# Antibody Fv variants against a Roadblock/LC7 domain

The site on this Roadblock/LC7 domain-containing protein from Chloroflexota consists mainly of β-strands, on which arginines and acidic residues lie among nonpolar side chains. A binder must cover the nonpolar surface without leaving buried charges unpaired.

Target sequence: MSQLHQLVPLSDEMRGAQFTAFLGGPVPDGVRLGRYPTADEIRAAFGRLNESVRHMVQDKSGKSWSLAVMDGAHEALRIDARLRGQTEMLFTVSGDRHLLEALVAQLPRNCGSFLIMTDGQNPVIVTAEG

Starting Fv: VH: QVQLQESGPGLVAPSQSLSITCTVSGFSLTDYIVNWVRQPPGKGLEWLGMIYGDGATSYNSALKSRLSISKDNSKSQVFLKMNSLHTDDTARYYCARMDVSSFGYWGQGTTVTVSS VL: DIVLTQSPASLSASVGETVTITCRASGNIGYLLAWYQQKQGKSPQLLVYYADDLADGVPSRFSGSGSGTQYSLKINSLQPDDFGSYYCQHSFSSYTFGGGTKLEIK

Predicted starting complex, target first:
């Protein structure tokens, strides 16, 4: 079953923080954001997991893009990214949470930590180790 | 300039198969998802399925046993086939290009009537 | 599967009025919602994507809002060209449309 997630990069100050889920809503004012991974960094992280990106669409400005990883005929994970307002990149993910956690672990180490919010589950923090 | 145009049979008998062609221009089928959508007369829009740039497909779960989507990248054509037609399959059929998460470009649609 | 429920199913309004159409999702769709306008005899046209971003060329009197399971399309200062049907669509897991809202001139 596909699950809804949001992926939020966290500044180092937020590493030990407790979070109430805000899935589907704006990032709360108290959350200090970290660096957003690029579409290419995400593709490379999937490559390290032996997952092939099957689909990428990007608008001309680079403000929005989408990546999908397939398991046979079905999307195992789909990441939609878009710039909201001036500074906030929304990462909405559908698919398997364990694959999303594995992806985050493969992102470049300088991305730091990420909050993963999953519909119906407690939020978790995962650290990039790539 | 992005354009999509559907071409279909017009009238088809029940229990037969429907084949519709979407011819595209202004973009490569290897770069974009194309979707099929239908609209019965006086009714709403129903998503049927889609085909990815690499040829993978996804279908509306209620209809997937009767649907097949394929394409020919070199001819810039996407194909919809639907088997075992019912009169309830009477509709205007559209193809549409997906832009990230939404359908930004639509064909004019082609009407298919399923009648004896 | 996520079901979208639009309300109202039909609506009569006068030029210059402001109207709001709603779309409720049976589960959280994380802003993955679009709005389309369809004038009689024409193809649908994208108005709003990601719940609140206007598509290119769409007048600013259209606006989208919402999060989670509840979303709205607002049309300020209705013009004669705005009458027609409106559909919401989610892009979470599938690409299902709402049932539509017909907007008629009063």
């Amino acid at each position: 079953m596909s699950q809804l997630h949001q992926l939020v990069p966290l500044s180092d100050e937020m590493r030990g923080a407790q979070f109430t889920a805000f899935l589907g809503g704006p990032v709360p004012d108290g959350v200090r954001l970290g660096r957003y991974p690029t579409a290419d960094e995400i593709r490379a992280a999937f490559g390290r997991l032996n997952e092939s990106v099957r689909h990428m669409v990007q608008d001309k400005s680079g403000k929005s893009w989408s990546l999908a990883v397939m398991d046979g005929a079905h999307e195992a994970l789909r990441i939609d990214a878009r710039l909201r307002g001036q500074t906030e990149m929304l990462f909405t993910v559908s698919g398997d949470r364990h694959l999303l956690e594995a992806l985050v672990a493969q992102l470049p180490r300088n991305c730091g930590s990420f909050l993963i919010m999953t519909d119906g589950q407690n939020p978790v923090i995962v650290t990039a180790e790539g | 300039q992005v354009q999509l145009q559907e071409s279909g049979p017009g009238l088809v008998a029940p229990s037969q198969s429907l084949s519709i062609t979407c011819t595209v221009s202004g973009f490569s089928l290897t770069d974009y998802i194309v979707n099929w959508v239908r609209q019965p007369p006086g009714k709403g829009l129903e998503w049927l399925g889609m085909i990815y740039g690499d040829g993978a497909t996804s279908y509306n779960s209620a209809l997937k046993s009767r649907l097949s989507i394929s394409k020919d990248n070199s001819k810039s054509q996407v194909f919809l086939k639907m088997n075992s037609l019912h009169t309830d399959d009477t509709a205007r059929y559209y193809c549409a290009r997906m832009d990230v998460s939404s359908f930004g470009y639509w064909g004019q649609g082609t009407t298919v009537t399923v009648s004896s | 599967d996520i079901v979208l429920t639009q309300s109202p199913a039909s609506l009569s309004a006068s030029v210059g009025e402001t109207v709001t159409i709603t779309c409720r999702a049976s589960g959280n769709i994380g802003y993955l919602l679009a709005w389309y306008q369809q004038k009689q005899g024409k193809s649908p046209q994208l108005l709003v994507y990601y719940a609140d971003d206007l598509a290119d060329g769409v007048p600013s009197r259209f606006s989208g809002s919402g999060s989670g399971t509840q979303y709205s399309l607002k049309i300020n200062s209705l013009q004669p060209d705005d009458f027609g049907s409106y559909y919401c669509q989610h892009s979470f897991s599938s690409y299902t449309f709402g049932g539509g809202t017909k907007l008629e001139i009063k």

All structures and binding outcomes described here were computed, not measured. Binder residues are marked HC (heavy chain) or LC (light chain) and numbered sequentially along each chain. Each variant was made from, and compared with, the best design so far, termed the template.

## 1. HC Met98→Gln

Predicted affinity rose with HC Met98→Gln, which entered the template. In CDR-H3, methionine had only grazed target Arg78, and glutamine grazed both Arg78 and Val57. Elsewhere, HC Asp54 gained a hydrogen bond to target His55. An amide may suit the vicinity of an arginine, but such marginal contacts leave the cause uncertain.

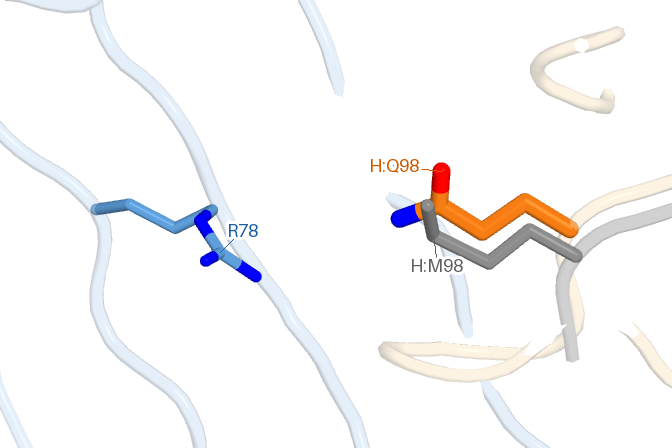
HC Met98→Gln beside target Arg78, with the old side chain gray, the new one orange and target residues blue. Throughout, dashed lines are the polar contacts of just the one model drawn; the discussion ignores those that don't recur across predictions.

## 2. HC Tyr52→Trp + LC Tyr31→Phe

HC Tyr52→Trp + LC Tyr31→Phe came out far behind in the prediction and could not be docked reliably. HC Tyr52, in CDR-H2, had lain against target His55, Met70 and Glu75, hydrogen-bonding to the last. LC Tyr31, in CDR-L1, had rested on target Gly24 and Leu90. Both hydroxyls were removed and one ring enlarged, so either substitution could have been responsible.

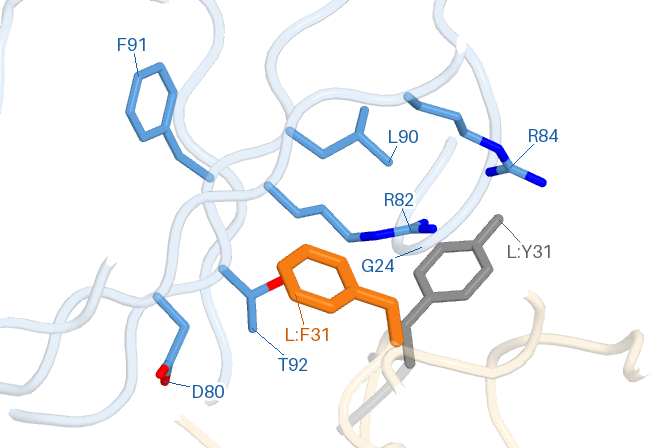
LC Tyr31→Phe near target Gly24, Arg84 and Leu90.

## 3. LC Tyr49→His

LC Tyr49→His was predicted to be roughly neutral and was not retained. This framework tyrosine had merely brushed target Asp59, and histidine made no persistent contact, so little was apparently at stake.

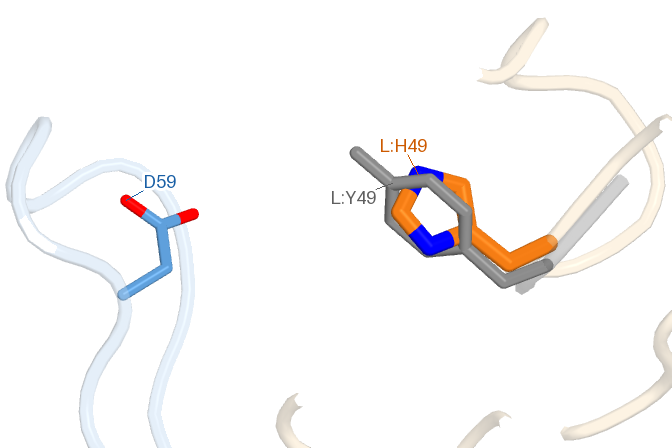
LC Tyr49→His near target Asp59.

## 4. HC Asp31→Asn + LC Tyr50→Glu

Predicted affinity fell sharply with HC Asp31→Asn + LC Tyr50→Glu, and no dependable binding geometry emerged. HC Asp31, in CDR-H1, had scarcely reached target Met56, whereas LC Tyr50, in CDR-L2, had pressed against target Asp80 and Arg82. Replacing that ring with a carboxylate beside Asp80 seems the likelier cause, although it was not tested alone.

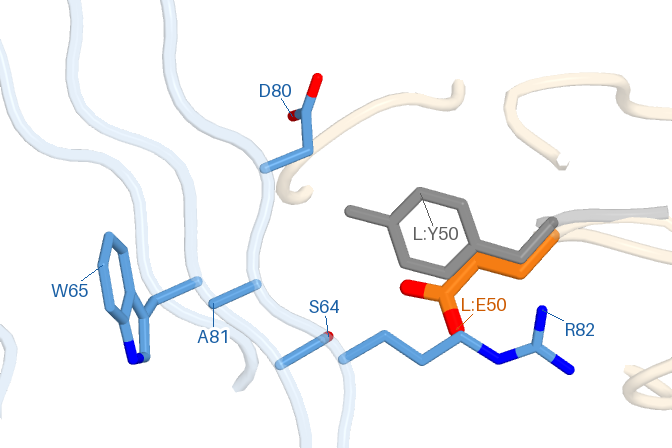
LC Tyr50→Glu, laid onto the earlier design's pose, near target Ser64, Asp80 and Arg82.

## 5. HC Ser58→Arg + LC Tyr95→Phe

The variant HC Ser58→Arg + LC Tyr95→Phe came out behind in the prediction, with its placement uncertain. HC Ser58, in CDR-H2, had been in marginal contact with target Ala73, and LC Tyr95, in CDR-L3, had hydrogen-bonded to target Arg78. Loss of the tyrosine hydroxyl, the bulk of the new arginine, or both may have mattered.

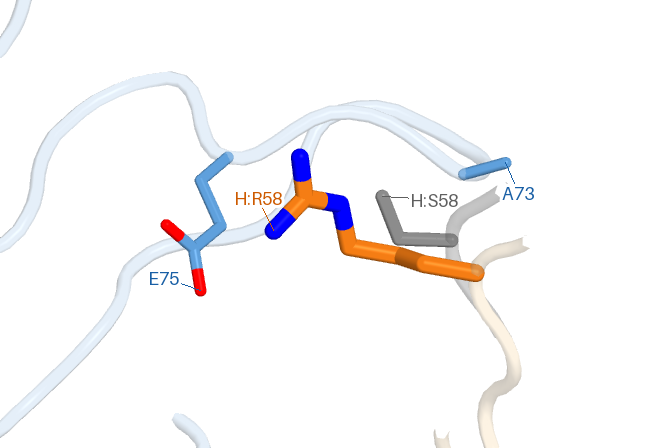
HC Ser58→Arg near target Ala73 and Glu75.

## 6. HC Tyr52→Arg + HC Ser101→Asp

HC Tyr52→Arg + HC Ser101→Asp was predicted to be strongly deleterious and yielded no trustworthy complex. Arginine might in principle pair with target Glu75, but it lacks the ring that had covered target His55 and Met70. HC Ser101, in CDR-H3, had lain just within reach of target Arg78 and Asp80, where aspartate could meet repulsion as well as attraction. The two effects could not be separated.

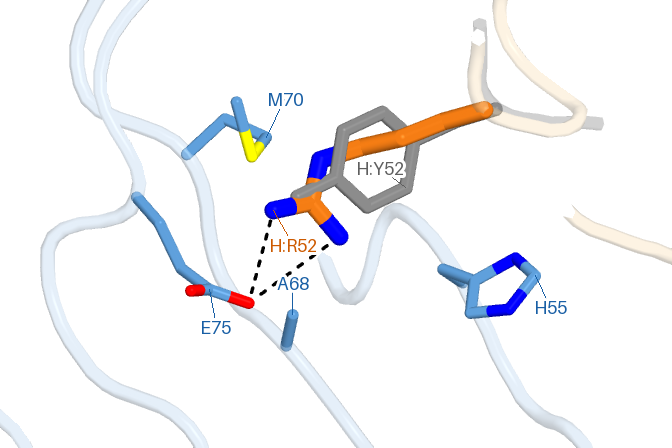
HC Tyr52→Arg near target His55, Met70 and Glu75.

## 7. HC Tyr52→Trp + LC Asp53→Asn

With HC Tyr52→Trp + LC Asp53→Asn, predicted affinity fell steeply and the Fv had no well-defined position. Asparagine removed the charge with which LC Asp53, in CDR-L2, had formed a salt bridge to target Arg82. Tryptophan had also accompanied the loss in variant 2, which suggested, without proving, a poor fit beside target Met70 and Glu75.

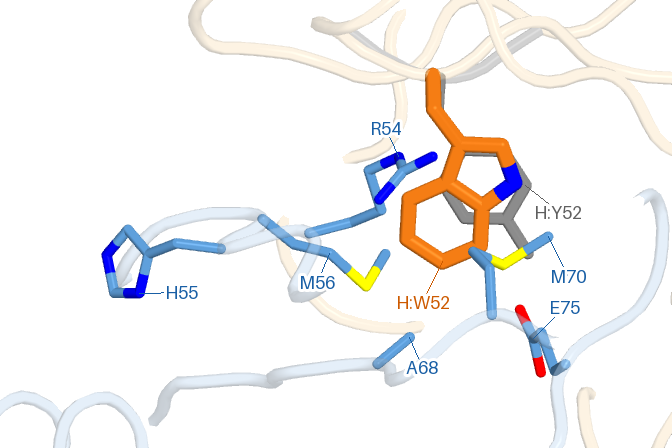
HC Tyr52→Trp among target Arg54, His55, Met70 and Glu75.

## 8. HC Tyr105→Glu + LC Asp53→Gly

HC Tyr105→Glu + LC Asp53→Gly came out ahead in the prediction and became the template. Neither residue at HC position 105, in CDR-H3, engaged the target steadily. LC Gly53 gave up the salt bridge and only skimmed target Arg82, so that charge pair was evidently dispensable here. LC Asn28 gained contact with target Leu23, while HC Asp54 lost its bond to target His55. The contacts did not explain the gain, and neither substitution can be credited alone.

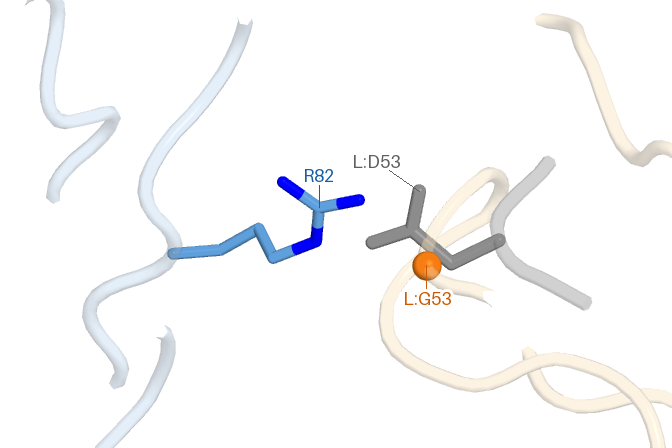
LC Asp53→Gly beside target Arg82.

## 9. HC Tyr52→Phe

Predicted affinity fell with HC Tyr52→Phe. Tyrosine had contacted target Met70 and hydrogen-bonded to target Glu75; phenylalanine did neither and lay against target His55 instead. Because only the hydroxyl was removed, its bond to Glu75 probably helped to seat the ring. This reading also fits the losses in variants carrying tryptophan or arginine here.

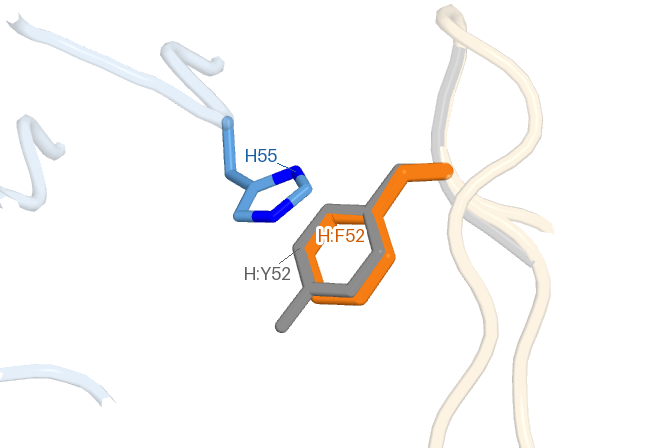
HC Tyr52→Phe near target His55, with the old binder laid onto the new pose.

## 10. HC Val100→Thr + LC Gly30→Ala

HC Val100→Thr + LC Gly30→Ala was predicted to be beneficial, and both substitutions were carried forward. In CDR-H3, valine had rested on target Ser64, Trp65 and Ser66. Threonine, similar in shape but more polar, kept the Trp65 contact and made a backbone hydrogen bond to target Arg78, as valine had in the starting design.

In CDR-L1, alanine preserved the backbone bond to target Thr92 and added contact with target Leu4, plausibly through its methyl group. LC Gly68 gained a main-chain bond to target Gly24, while LC Tyr95 lost its bond to Arg78. Either substitution may have supplied the benefit.

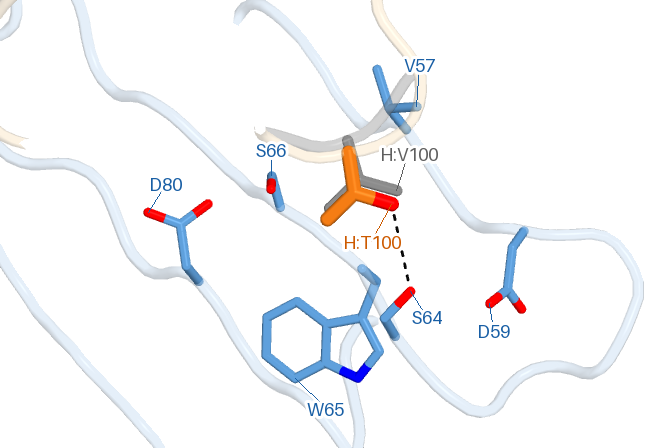
HC Val100→Thr near target Val57, Ser64, Trp65 and Ser66.

## 11. HC Thr100→Arg

HC Thr100→Arg fell far behind in the prediction, and no credible arrangement was found. Threonine had fitted against target Trp65 with its backbone bonded to target Arg78. A position that accepted the compact valine and threonine probably lacked room for a long cation, particularly near another arginine.

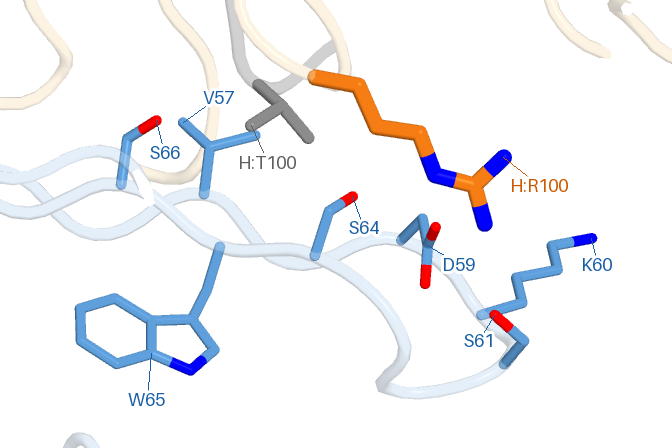
HC Thr100→Arg, laid onto the earlier design's pose, near target Val57, Asp59 and Trp65.

## 12. LC Gly53→Gln

A large fall in predicted affinity followed LC Gly53→Gln, leaving the binding mode unresolved. Glycine had made only glancing contact with target Arg82, so lost contacts could hardly account for this. Glutamine may have crowded the site or disturbed CDR-L2.

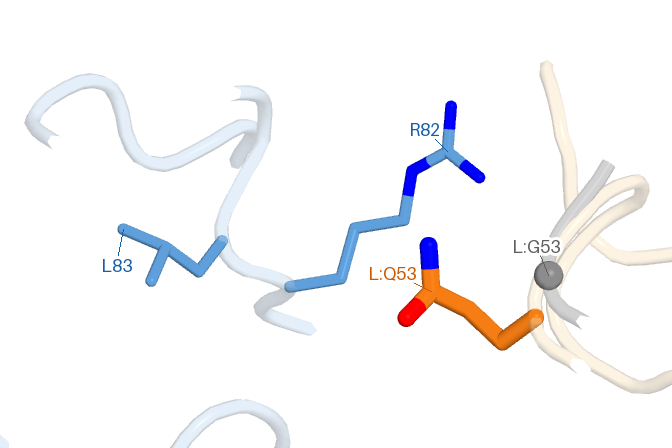
LC Gly53→Gln near target Arg82 and Leu83.

## 13. LC Gly53→Glu

LC Gly53→Glu was predicted to be highly deleterious, with no reliable docking. Restoring a negative charge where glycine skirted target Arg82 therefore did not suffice. The shorter aspartate had been accommodated in earlier templates, so side-chain length, which glutamate shares with glutamine, was a plausible obstacle.

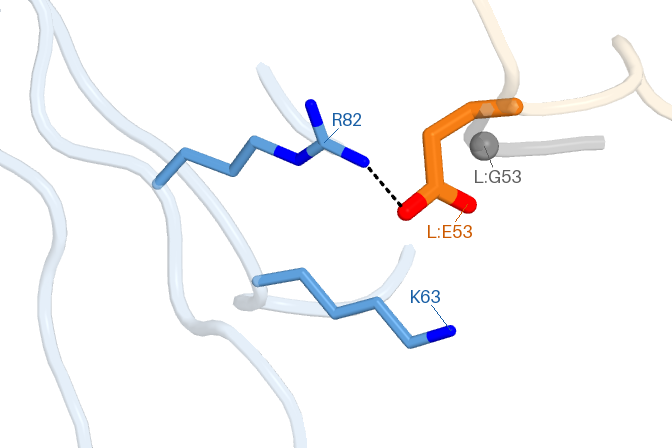
LC Gly53→Glu near target Lys63 and Arg82.

## 14. HC Ser58→Val + LC Phe92→Met

Predicted affinity declined with HC Ser58→Val + LC Phe92→Met. Valine lightly touched target Met70 and Ala73, where serine had made no lasting contact. In CDR-L3, phenylalanine had spanned target Gln3, Leu4 and Ser94, but methionine reached only Leu4. LC Tyr49 and LC Tyr50 also lost contacts. A flexible chain may cover this patch less well than a flat ring, though the valine could have contributed.

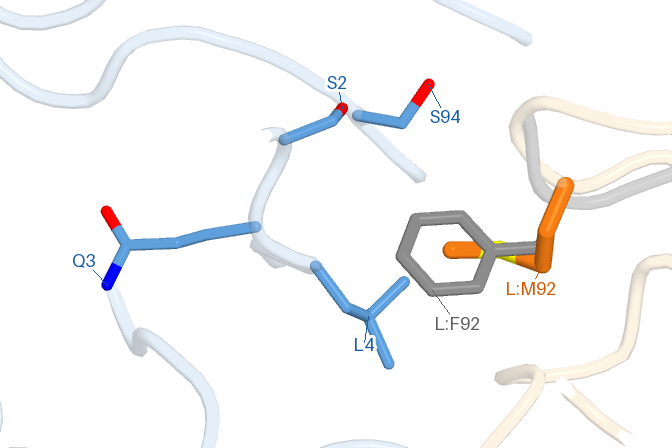
LC Phe92→Met near target Gln3, Leu4 and Ser94.

## 15. LC Tyr49→His

On this template, LC Tyr49→His came out ahead in the prediction and was retained. Tyrosine had by now lain against target Arg82, whereas histidine only bordered target Asp59 and Ser64. The neighbouring LC Tyr50 exchanged its contact with target Leu90 and its hydrogen bond to target Thr92 for a bond to target Asp80. The smaller ring may have allowed this rearrangement. Since the same substitution was neutral in variant 3, its value appeared to depend on the intervening changes.

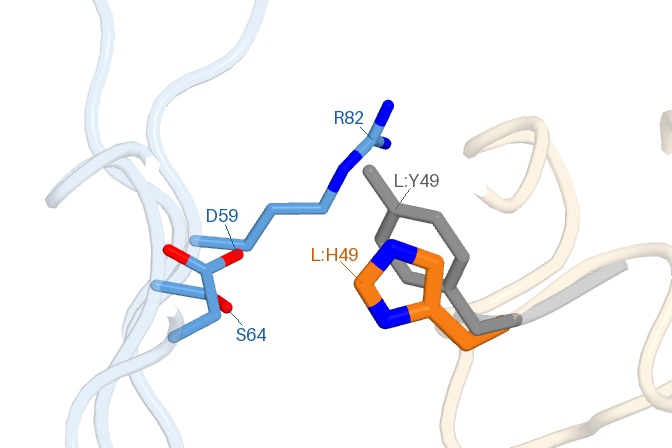
LC Tyr49→His near target Asp59, Ser64 and Arg82.

## 16. LC Tyr31→Gly + LC Phe92→Tyr

Predicted affinity dropped markedly with LC Tyr31→Gly + LC Phe92→Tyr. LC Tyr31 had covered target Gly24, Gly25 and Leu90 and hydrogen-bonded to the Gly25 backbone. Glycine kept none of this, and LC Ala30 lost its bond to target Thr92. LC Tyr92 retained the contacts of phenylalanine, so removal of the ring at LC position 31 was the more probable cause, though it was not isolated.

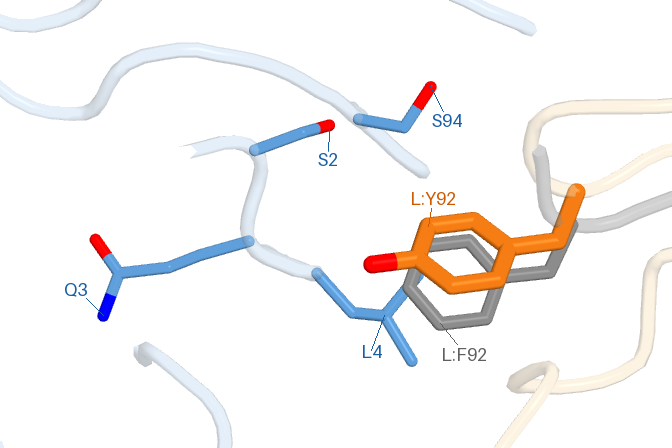
LC Phe92→Tyr near target Gln3, Leu4 and Ser94.

## The best design and the preferences of the site

Variant 15 was the best design, far ahead of the start in the prediction and with a confidently modelled interface. It carried HC Met98→Gln + HC Val100→Thr + HC Tyr105→Glu + LC Gly30→Ala + LC Tyr49→His + LC Asp53→Gly.

Final Fv: VH: QVQLQESGPGLVAPSQSLSITCTVSGFSLTDYIVNWVRQPPGKGLEWLGMIYGDGATSYNSALKSRLSISKDNSKSQVFLKMNSLHTDDTARYYCARQDTSSFGEWGQGTTVTVSS VL: DIVLTQSPASLSASVGETVTITCRASGNIAYLLAWYQQKQGKSPQLLVHYADGLADGVPSRFSGSGSGTQYSLKINSLQPDDFGSYYCQHSFSSYTFGGGTKLEIK

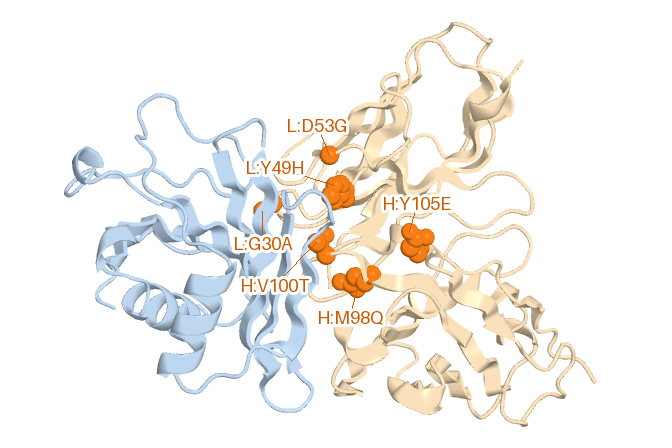
The final complex, with the target pale blue, the binder pale orange and side chains that differ from the start as orange spheres.

The predictions favored aromatic residues at the main contacts: HC Tyr52 with its hydroxyl on target Glu75, LC Tyr31 over target Gly24 and Gly25, LC Tyr50 against target Asp80 and Arg82, and a ring at LC position 92 over target Leu4. Only HC Tyr52 was tested alone. HC Asp54 paired with target Arg54, and LC Asp52 with target Arg82 and Arg84, although neither aspartate was varied.

Between these contacts, the predictions favored compact residues, namely HC Thr100, LC Ala30 and LC Gly53, each introduced with a second substitution. HC Gln98 and, in the later template, LC His49 were individually favorable. The predictions argued against removing the HC Tyr52 hydroxyl, stripping away the contacting rings, or placing long side chains at HC position 100 or LC position 53, even when a complementary charge lay nearby.